A methionine, with its flexible, oily side chain, sits one helical turn from a tyrosine on the surface of the target, a YlbF family regulator from Clostridia. Charged and polar residues lie along the surrounding helices.

The target sequence is: MDVIAIARQLGAAIQEDEKYKKLHEAKVAIDNDAEIQDMMAKIEELRVQYQAAATSETPDEKLMDKLDKDFQNVYTALMVTEGMSVYEGARKELDDMMNFIMQILYLSVNGEDPATCDPAAHNCGPDCSSCAGC

The starting design, an 81-residue minibinder with three helices, is: GEYEGAFWEAFKEFFFLLQRLEARGDDDVPALQAAQQKLRSAFDELMRSGEASEERQELYSRMLAFAYYLLDEFEESARRQ

The two are predicted to dock like this:
Amino acid sequence: MDVIAIARQLGAAIQEDEKYKKLHEAKVAIDNDAEIQDMMAKIEELRVQYQAAATSETPDEKLMDKLDKDFQNVYTALMVTEGMSVYEGARKELDDMMNFIMQILYLSVNGEDPATCDPAAHNCGPDCSSCAGC
Amino acid sequence: GEYEGAFWEAFKEFFFLLQRLEARGDDDVPALQAAQQKLRSAFDELMRSGEASEERQELYSRMLAFAYYLLDEFEESARRQ
């Protein structure tokens, strides 16, 4: 039983999983959404204007406040789009699967039976600073 | 509050690092990943603290999702090199 060969097989299976494909599709949808891309371009424009105002010889505090408000408004509008909502959901689903897999591996190293262990009851991996049990 | 400040600081660090890497044509994915992990940790601590109103929690969650999107785009771009 070659542990590394099995790990490579797991990697291939992850790439064929619907959660992986769904995340990729969500990214492509964002990339092809003209409204989202226009908002991202506007955010970048506002950031550049803010930096220029902040580093000028006589910083214009009223302009900087307006740019900050405009930034927050566009940013909030971007974040409520269907495309960003779909992406957030797809990211969460993939992350949940990966966390589940990682917890099974962690419990296995700690001597629990990988076929029956309960990752939901134990949530402490190698990077445990914020973990809950598993 | 203290936790909101830490989250905003981590967000600025992520965004500033991304801008610098792009401006230089530098594809240092591990550095950007580390900044994103710090942002995620700050987010988790902020949510556990109870400091943020429901409205602000939604804003911060959306900010975190956007950082993930930007990291994914950066990683994809670096992979093509």

Every structure here is a prediction, and every effect on binding is computed from those structures, not measured. Each trial mutates the parent sequence, meaning the best design so far, so mutations always refer to the binder.

## Trial 1: F15L/Q19E

What does F15L/Q19E do in helix 1, when the starting design has no reliable placement on the target? Predicted binding is about the same, and the parent sequence stays. The variant cannot be placed reliably either, leaving no contacts to interpret.

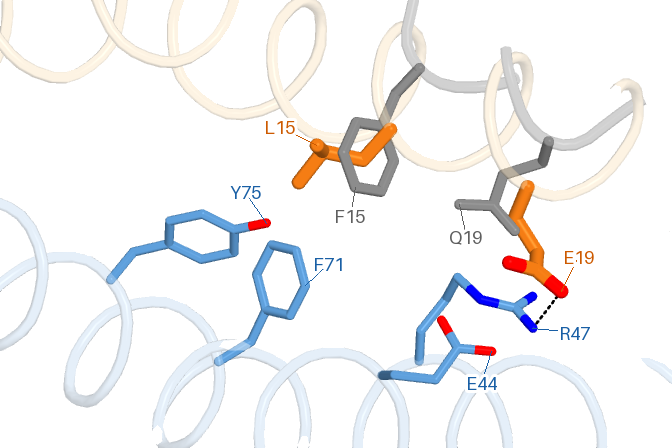
F15L/Q19E near target Glu44, Arg47, Phe71 and Tyr75, with old side chains in gray, new ones in orange and target residues in blue. Each close-up shows one of several predicted models, with close polar atoms joined by dashes; the text follows the consensus of the predictions, so the two can differ.

## Trial 2: R56K/E73R

What about R56K/E73R, at helix 3 positions with no defined contacts yet? This is a better predicted binder and becomes the parent sequence. It now has a definite placement, with Arg73 grazing target Lys27, Asp31, Gln37 and Met40, while Lys56 has no lasting partner. Reversing a negative charge near Asp31 may help, though neither mutation is tested alone.

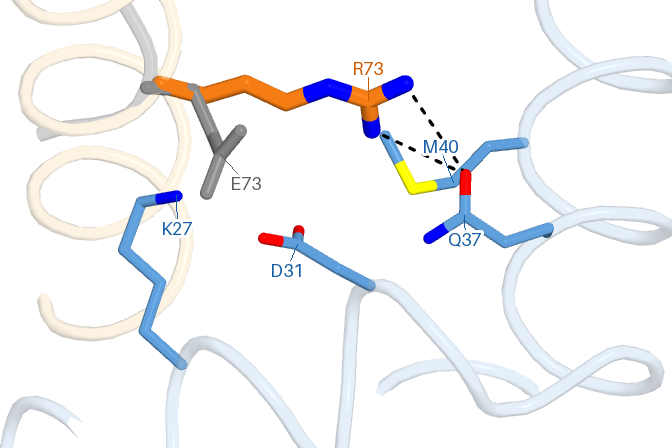
E73R beside target Lys27, Asp31, Gln37 and Met40.

## Trial 3: F15Y/L70A

How does F15Y/L70A fare, given that Phe15 rests on target Arg47 and Tyr75 and Leu70 just reaches Met40? The variant is a poorer predicted binder and is dropped. Its placement becomes uncertain. The added hydroxyl may fit badly, or alanine may remove support around helix 3.

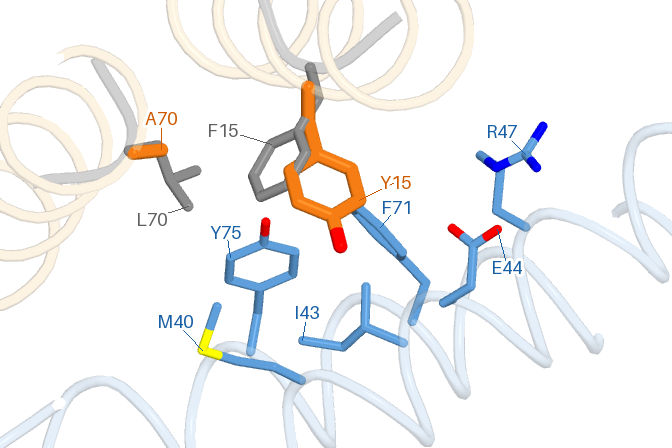
F15Y/L70A with target Met40, Arg47, Phe71 and Tyr75.

## Trial 4: L59Y

Leu59 in helix 3 lies against target Met79, so what follows from L59Y? Predicted binding hardly moves, and leucine stays. The tyrosine meets target Tyr75, but binder Phe15 loses that same partner, and hydrogen bonds from Gln19 to target Glu44 and from Asp72 to target Tyr87 disappear. The gain and losses plausibly cancel.

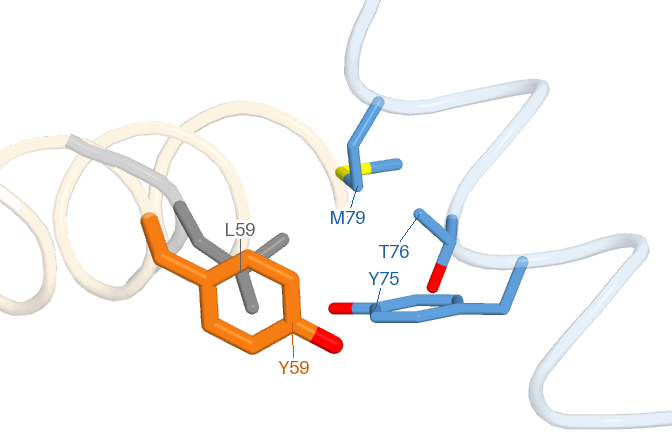
L59Y beside target Tyr75, Thr76 and Met79.

## Trial 5: F15A/R40K

What happens when F15A/R40K removes the ring lying on target Arg47 and Tyr75 and changes a helix 2 residue with no regular partner? A better predicted binder results, and both mutations are kept. Ala15 only brushes target Phe71 and Tyr75, and Lys40 stays unengaged, but binder Trp8 now meets Tyr75 and Lys12 meets Phe71. Asp72 leaves target Lys27. The smaller residue may let helix 1 settle differently, although its effect is not isolated.

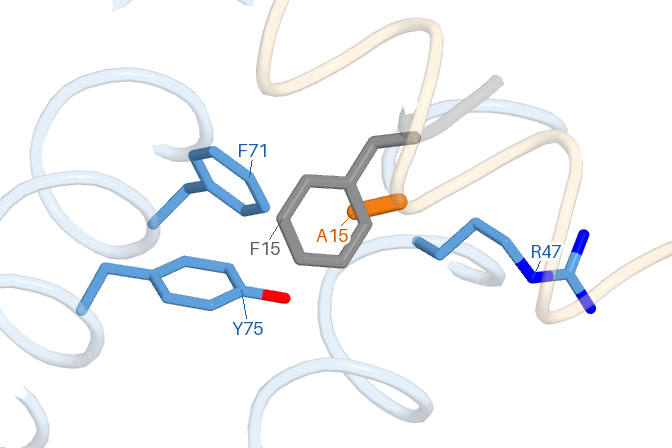
F15A near target Arg47, Phe71 and Tyr75.

## Trial 6: F16I/E58M

Where does F16I/E58M lead, with Phe16 set against target Arg47, Tyr50 and Phe71, and Glu58 skimming Glu88? The design is neither a better nor a poorer predicted binder, so the parent sequence stands. Ile16 loses the ring's contacts, Met58 still skims Glu88, and Lys12 leaves target Phe71. New contacts from binder Tyr69 to target Met40 and from Asp72 to Lys27 may compensate.

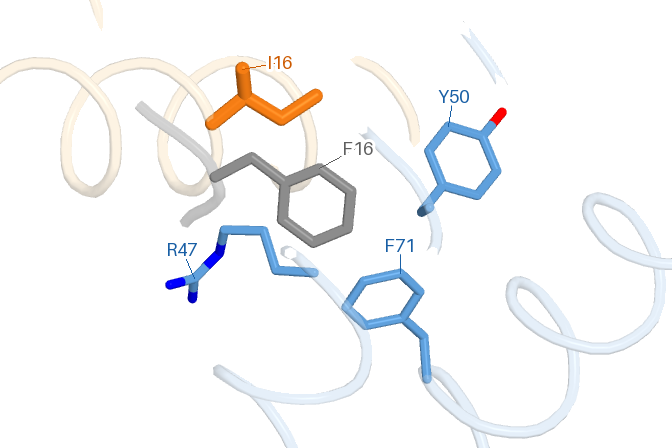
F16I with target Arg47, Tyr50 and Phe71.

## Trial 7: L59Y

What does L59Y do in the present parent sequence, where Leu59 touches target Thr76 and Met79? It makes a far better predicted binder and is carried forward. Tyr59 lies on Met79, binder Met63 gains target Tyr75, and Tyr69 reaches target Met40 and hydrogen-bonds to Gln37. In helix 1, Trp8 leaves target Gln72 and Tyr75, and Lys12 loses its salt bridge to Asp68.

The interface seems to shift toward helix 3. The same mutation made little difference before F15A/R40K, so its value depends on the surrounding sequence; perhaps Phe15 had competed with the tyrosine for room.

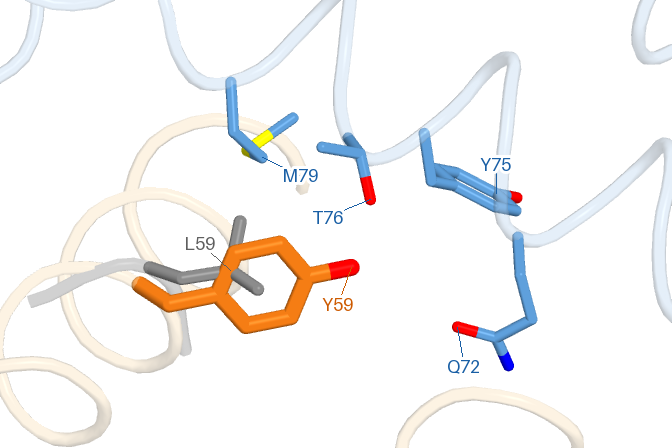
L59Y among target Gln72, Tyr75, Thr76 and Met79.

## Trial 8: R62G/F66D

Arg62 contacts target Met79, Ser85 and Glu88, with a hydrogen bond to the Met79 backbone and a salt bridge to Glu88. Phe66 nestles among target Met40, Tyr75, Leu78, Met79 and Met84. What comes of R62G/F66D?

The variant is a far poorer predicted binder and is discarded. It has no dependable placement. Glycine cannot replace the arginine's bonds and tends to loosen helices, while aspartate brings charge into a hydrophobic patch, so either could be responsible.

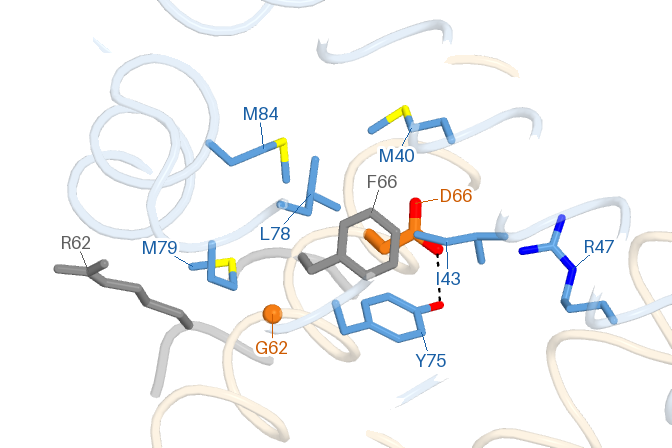
R62G/F66D with target Met40, Tyr75, Leu78, Met79 and Met84.

## Trial 9: M63Y

How does a ring suit the place where Met63 touches target Tyr75 and Met79? M63Y gives a comparable predicted binder and is not adopted. Tyr63 keeps both partners, and Tyr68 gains target Tyr87 as Tyr59 loses Met79, which looks like an even trade.

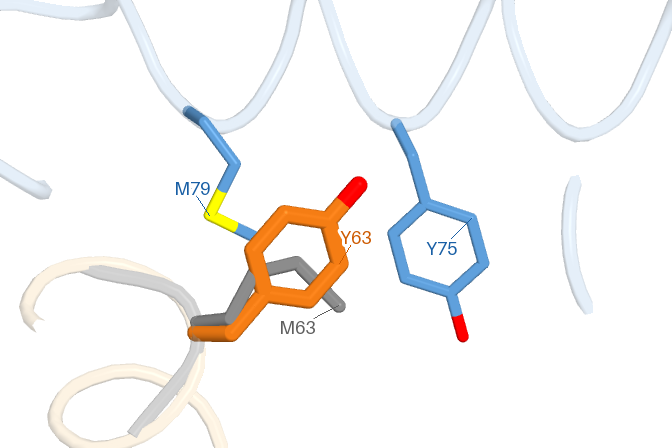
M63Y beside target Tyr75 and Met79.

## Trial 10: Y69L/E76Y

Tyr69 lies against target Lys27, Ile30, Met40 and Tyr87, and hydrogen-bonds to Asp31, Gln37 and, through its own backbone, Tyr87. Glu76 forms a salt bridge with target Lys27, though it sits near the similarly charged Asp31. What does Y69L/E76Y bring?

It yields a far poorer predicted binder, which is set aside. Leu69 retains only Lys27 and Tyr87, and Tyr76 finds no regular partner. Binder Trp8 and Lys12 regain earlier contacts, while Met63 loses target Tyr75 and Asp72 loses Lys27. The missing hydrogen bonds and salt bridge are likely causes, in unknown proportion.

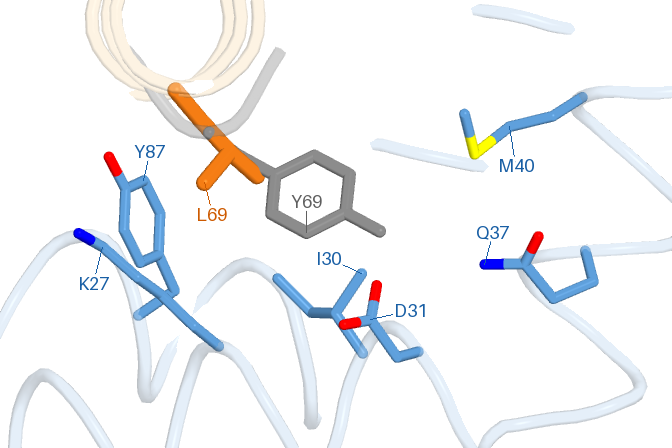
Y69L among target Lys27, Ile30, Asp31, Gln37, Met40 and Tyr87.

## Trial 11: A65P/Y69A

What if A65P/Y69A replaces that same tyrosine along with Ala65, which sits against target Glu88? This too is a far poorer predicted binder, and the parent sequence is retained. No clear binding arrangement emerges. Proline probably distorts helix 3, and alanine lacks the tyrosine's ring and hydroxyl, but the effects cannot be separated.

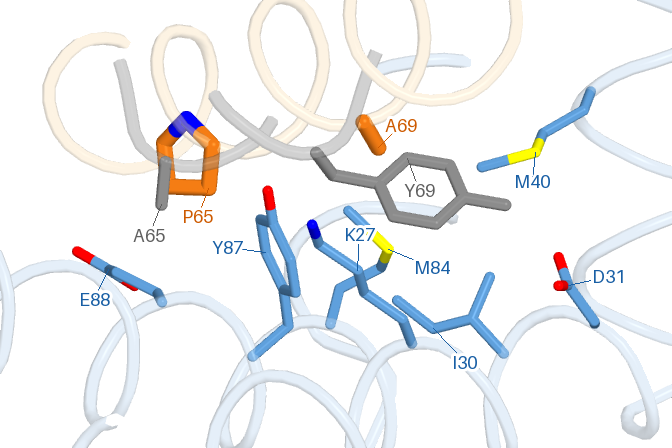
A65P/Y69A near target Lys27, Asp31, Met40, Tyr87 and Glu88.

## Trial 12: F11S/Y68R

With Phe11 leaning on target Tyr75 and Tyr68 on target Arg91, what is the effect of F11S/Y68R? Predicted binding stays roughly level, and neither mutation is kept. Ser11 scarcely reaches Tyr75, and Arg68 remains against Arg91 despite their shared charge. Arg62 fits less closely against target Glu88. New hydrogen bonds from Tyr59 to target Thr76 and from Asp72 to target Tyr87 may offset these costs.

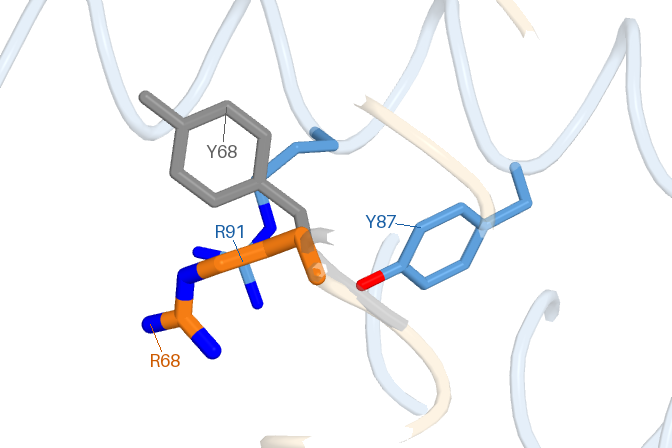
Y68R beside target Tyr87 and Arg91.

## Trial 13: F16L/L39V

What does F16L/L39V do, when neither Phe16 in helix 1 nor Leu39 in helix 2 now touches the target consistently? The pair gives a better predicted binder, the new parent sequence. Leu16 and Val39 also lack lasting contacts, although Trp8 returns to target Tyr75. The binder's helices may fit together differently, but the contacts offer no firm explanation.

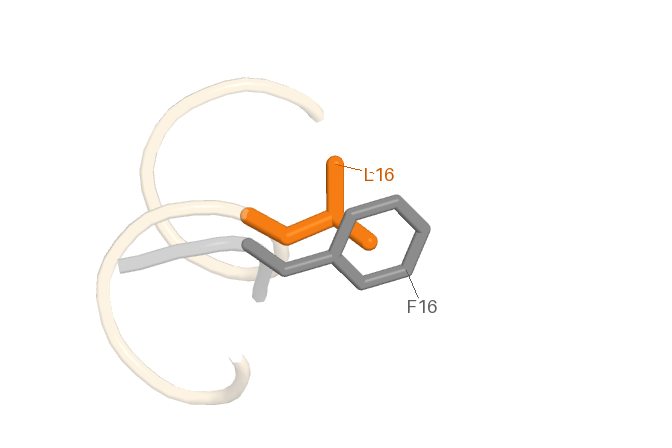
F16L, with no target residue close enough to be drawn.

## Trial 14: Y59E/R62G

Tyr59 rests on target Met79, while Arg62 engages Met79, Ser85 and Glu88, so how does Y59E/R62G turn out? A far poorer predicted binder emerges and is rejected. Its position on the target is unresolved. Both variants containing R62G fare badly, which suggests the arginine matters, yet glutamate beside the oily Met79 could also do harm.

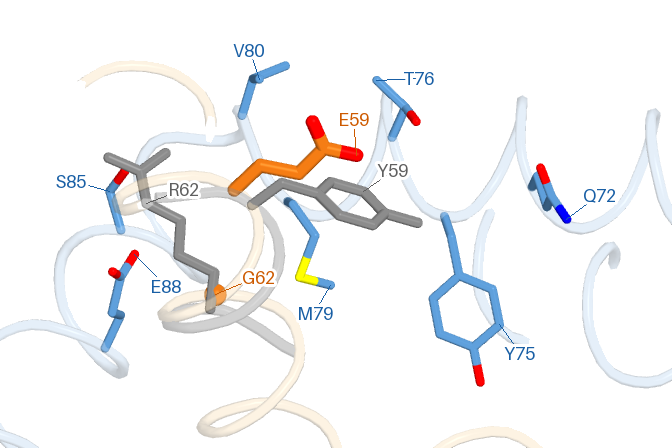
Y59E/R62G with target Tyr75, Thr76, Met79, Ser85 and Glu88.

## Trial 15: W8K/D27N

What follows from W8K/D27N, where Trp8 touches target Tyr75 and the binder's loop residue Asp27 has no regular partner? The design is a better predicted binder, and both mutations join the parent sequence. Neither new residue holds a target contact, and Met63 loses Tyr75, so the contacts do not explain the gain.

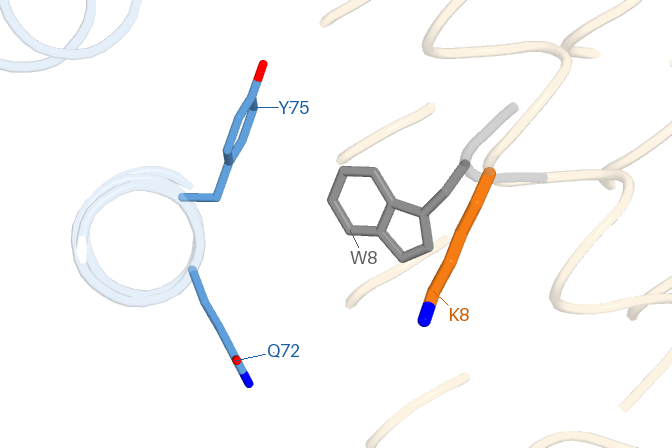
W8K near target Gln72 and Tyr75.

## Trial 16: R48M/F66Y

How does R48M/F66Y compare, given that Arg48 in helix 2 grazes target Asp127 and Phe66 occupies the hydrophobic patch? It is a similar predicted binder, leaving the parent sequence unchanged. Met48 has no lasting contact, while Tyr66 keeps target Met40, Tyr75, Leu78, Met79 and Met84. The patch apparently accepts either aromatic ring.

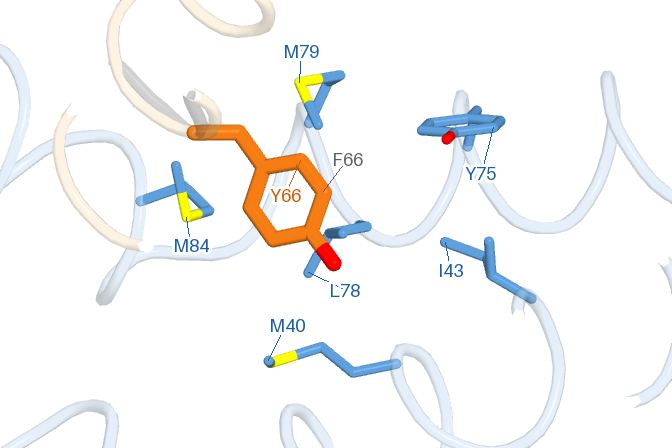
F66Y among target Met40, Tyr75, Leu78, Met79 and Met84.

## Trial 17: R62P/Y69K

What happens when R62P/Y69K changes both the arginine bonded to target Met79 and Glu88 and the tyrosine bonded to target Asp31, Gln37 and Tyr87? The result is a far poorer predicted binder and is not kept. It cannot be placed with confidence. Proline may disrupt helix 3, and lysine would put a positive charge near target Lys27 where a ring had been.

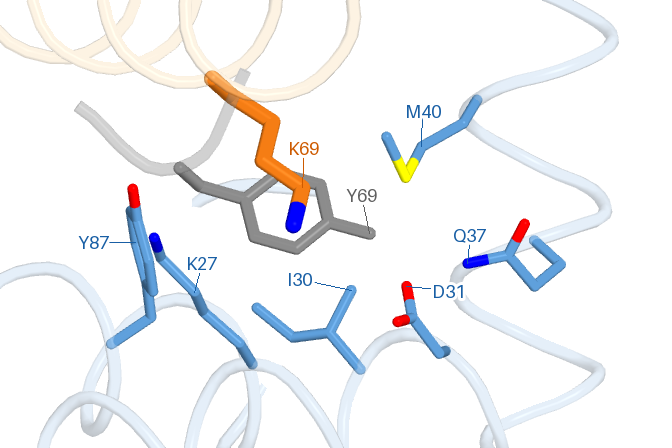
Y69K with target Lys27, Ile30, Asp31, Gln37, Met40 and Tyr87.

## Trial 18: Y68W/D72W

Tyr68 lies on target Arg91 and Asp72 on target Lys27, so what does Y68W/D72W produce? It produces a poorer predicted binder, and the parent sequence stays. Trp68 keeps Arg91, Trp72 spreads over target Leu23, His24, Lys27 and Tyr87, and Ala65 gains Tyr87. However, Arg62 loses its salt bridge to target Glu88, and binder Glu22 approaches target Glu44. These electrostatic costs may outweigh the added contact.

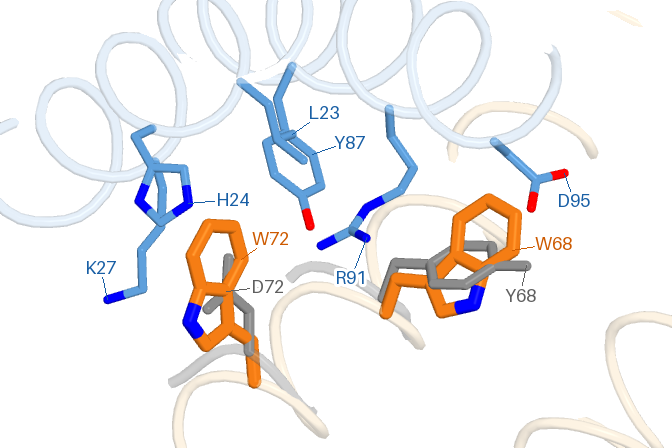
Y68W/D72W near target Leu23, His24, Lys27, Tyr87 and Arg91.

## The resulting design

The best design overall comes from trial 15 and carries W8K/F15A/F16L/D27N/L39V/R40K/R56K/L59Y/E73R. It is a far better predicted binder than the start, with a confidently modelled interface.

Its sequence is: GEYEGAFKEAFKEFALLLQRLEARGDNDVPALQAAQQKVKSAFDELMRSGEASEEKQEYYSRMLAFAYYLLDRFEESARRQ

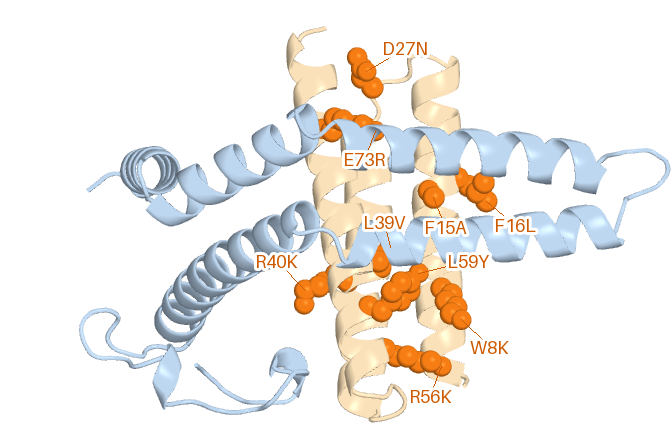
The whole final complex, with the target in pale blue, the binder in pale orange and side chains that differ from the start as orange spheres.

## What does this target want from a binder?

The predictions favor an interface carried by helix 3. Its hydrophobic center has tyrosine at 59 against target Tyr75 and Met79, methionine or tyrosine at 63, and phenylalanine or tyrosine at 66 in the patch around target Met40, Leu78 and Met84. Arg62 bonds to the target's Met79 backbone and Glu88, while Tyr69 combines ring contacts with hydrogen bonds to target Asp31 and Gln37. Every variant replacing Arg62 or Tyr69 is a far poorer predicted binder, although each also carries another mutation.

Around this center, Ser61 and Ala65 meet target Glu88, Tyr68 lies on target Arg91, and Asp72 and Glu76 engage target Lys27. Helix 1 adds Phe11 against target Tyr75, and Gln19, which hydrogen-bonds to target Glu44 and Gln51. A small residue at 15 may be what allows Tyr59 to help.

The predictions argue against acidic residues at 59 or 66, glycine or proline within helix 3, and paired tryptophans at 68 and 72, though all of this evidence comes from double mutations. They favor aromatic rings on the target's methionine-rich surface, with the flanking hydrogen bonds and salt bridges left intact.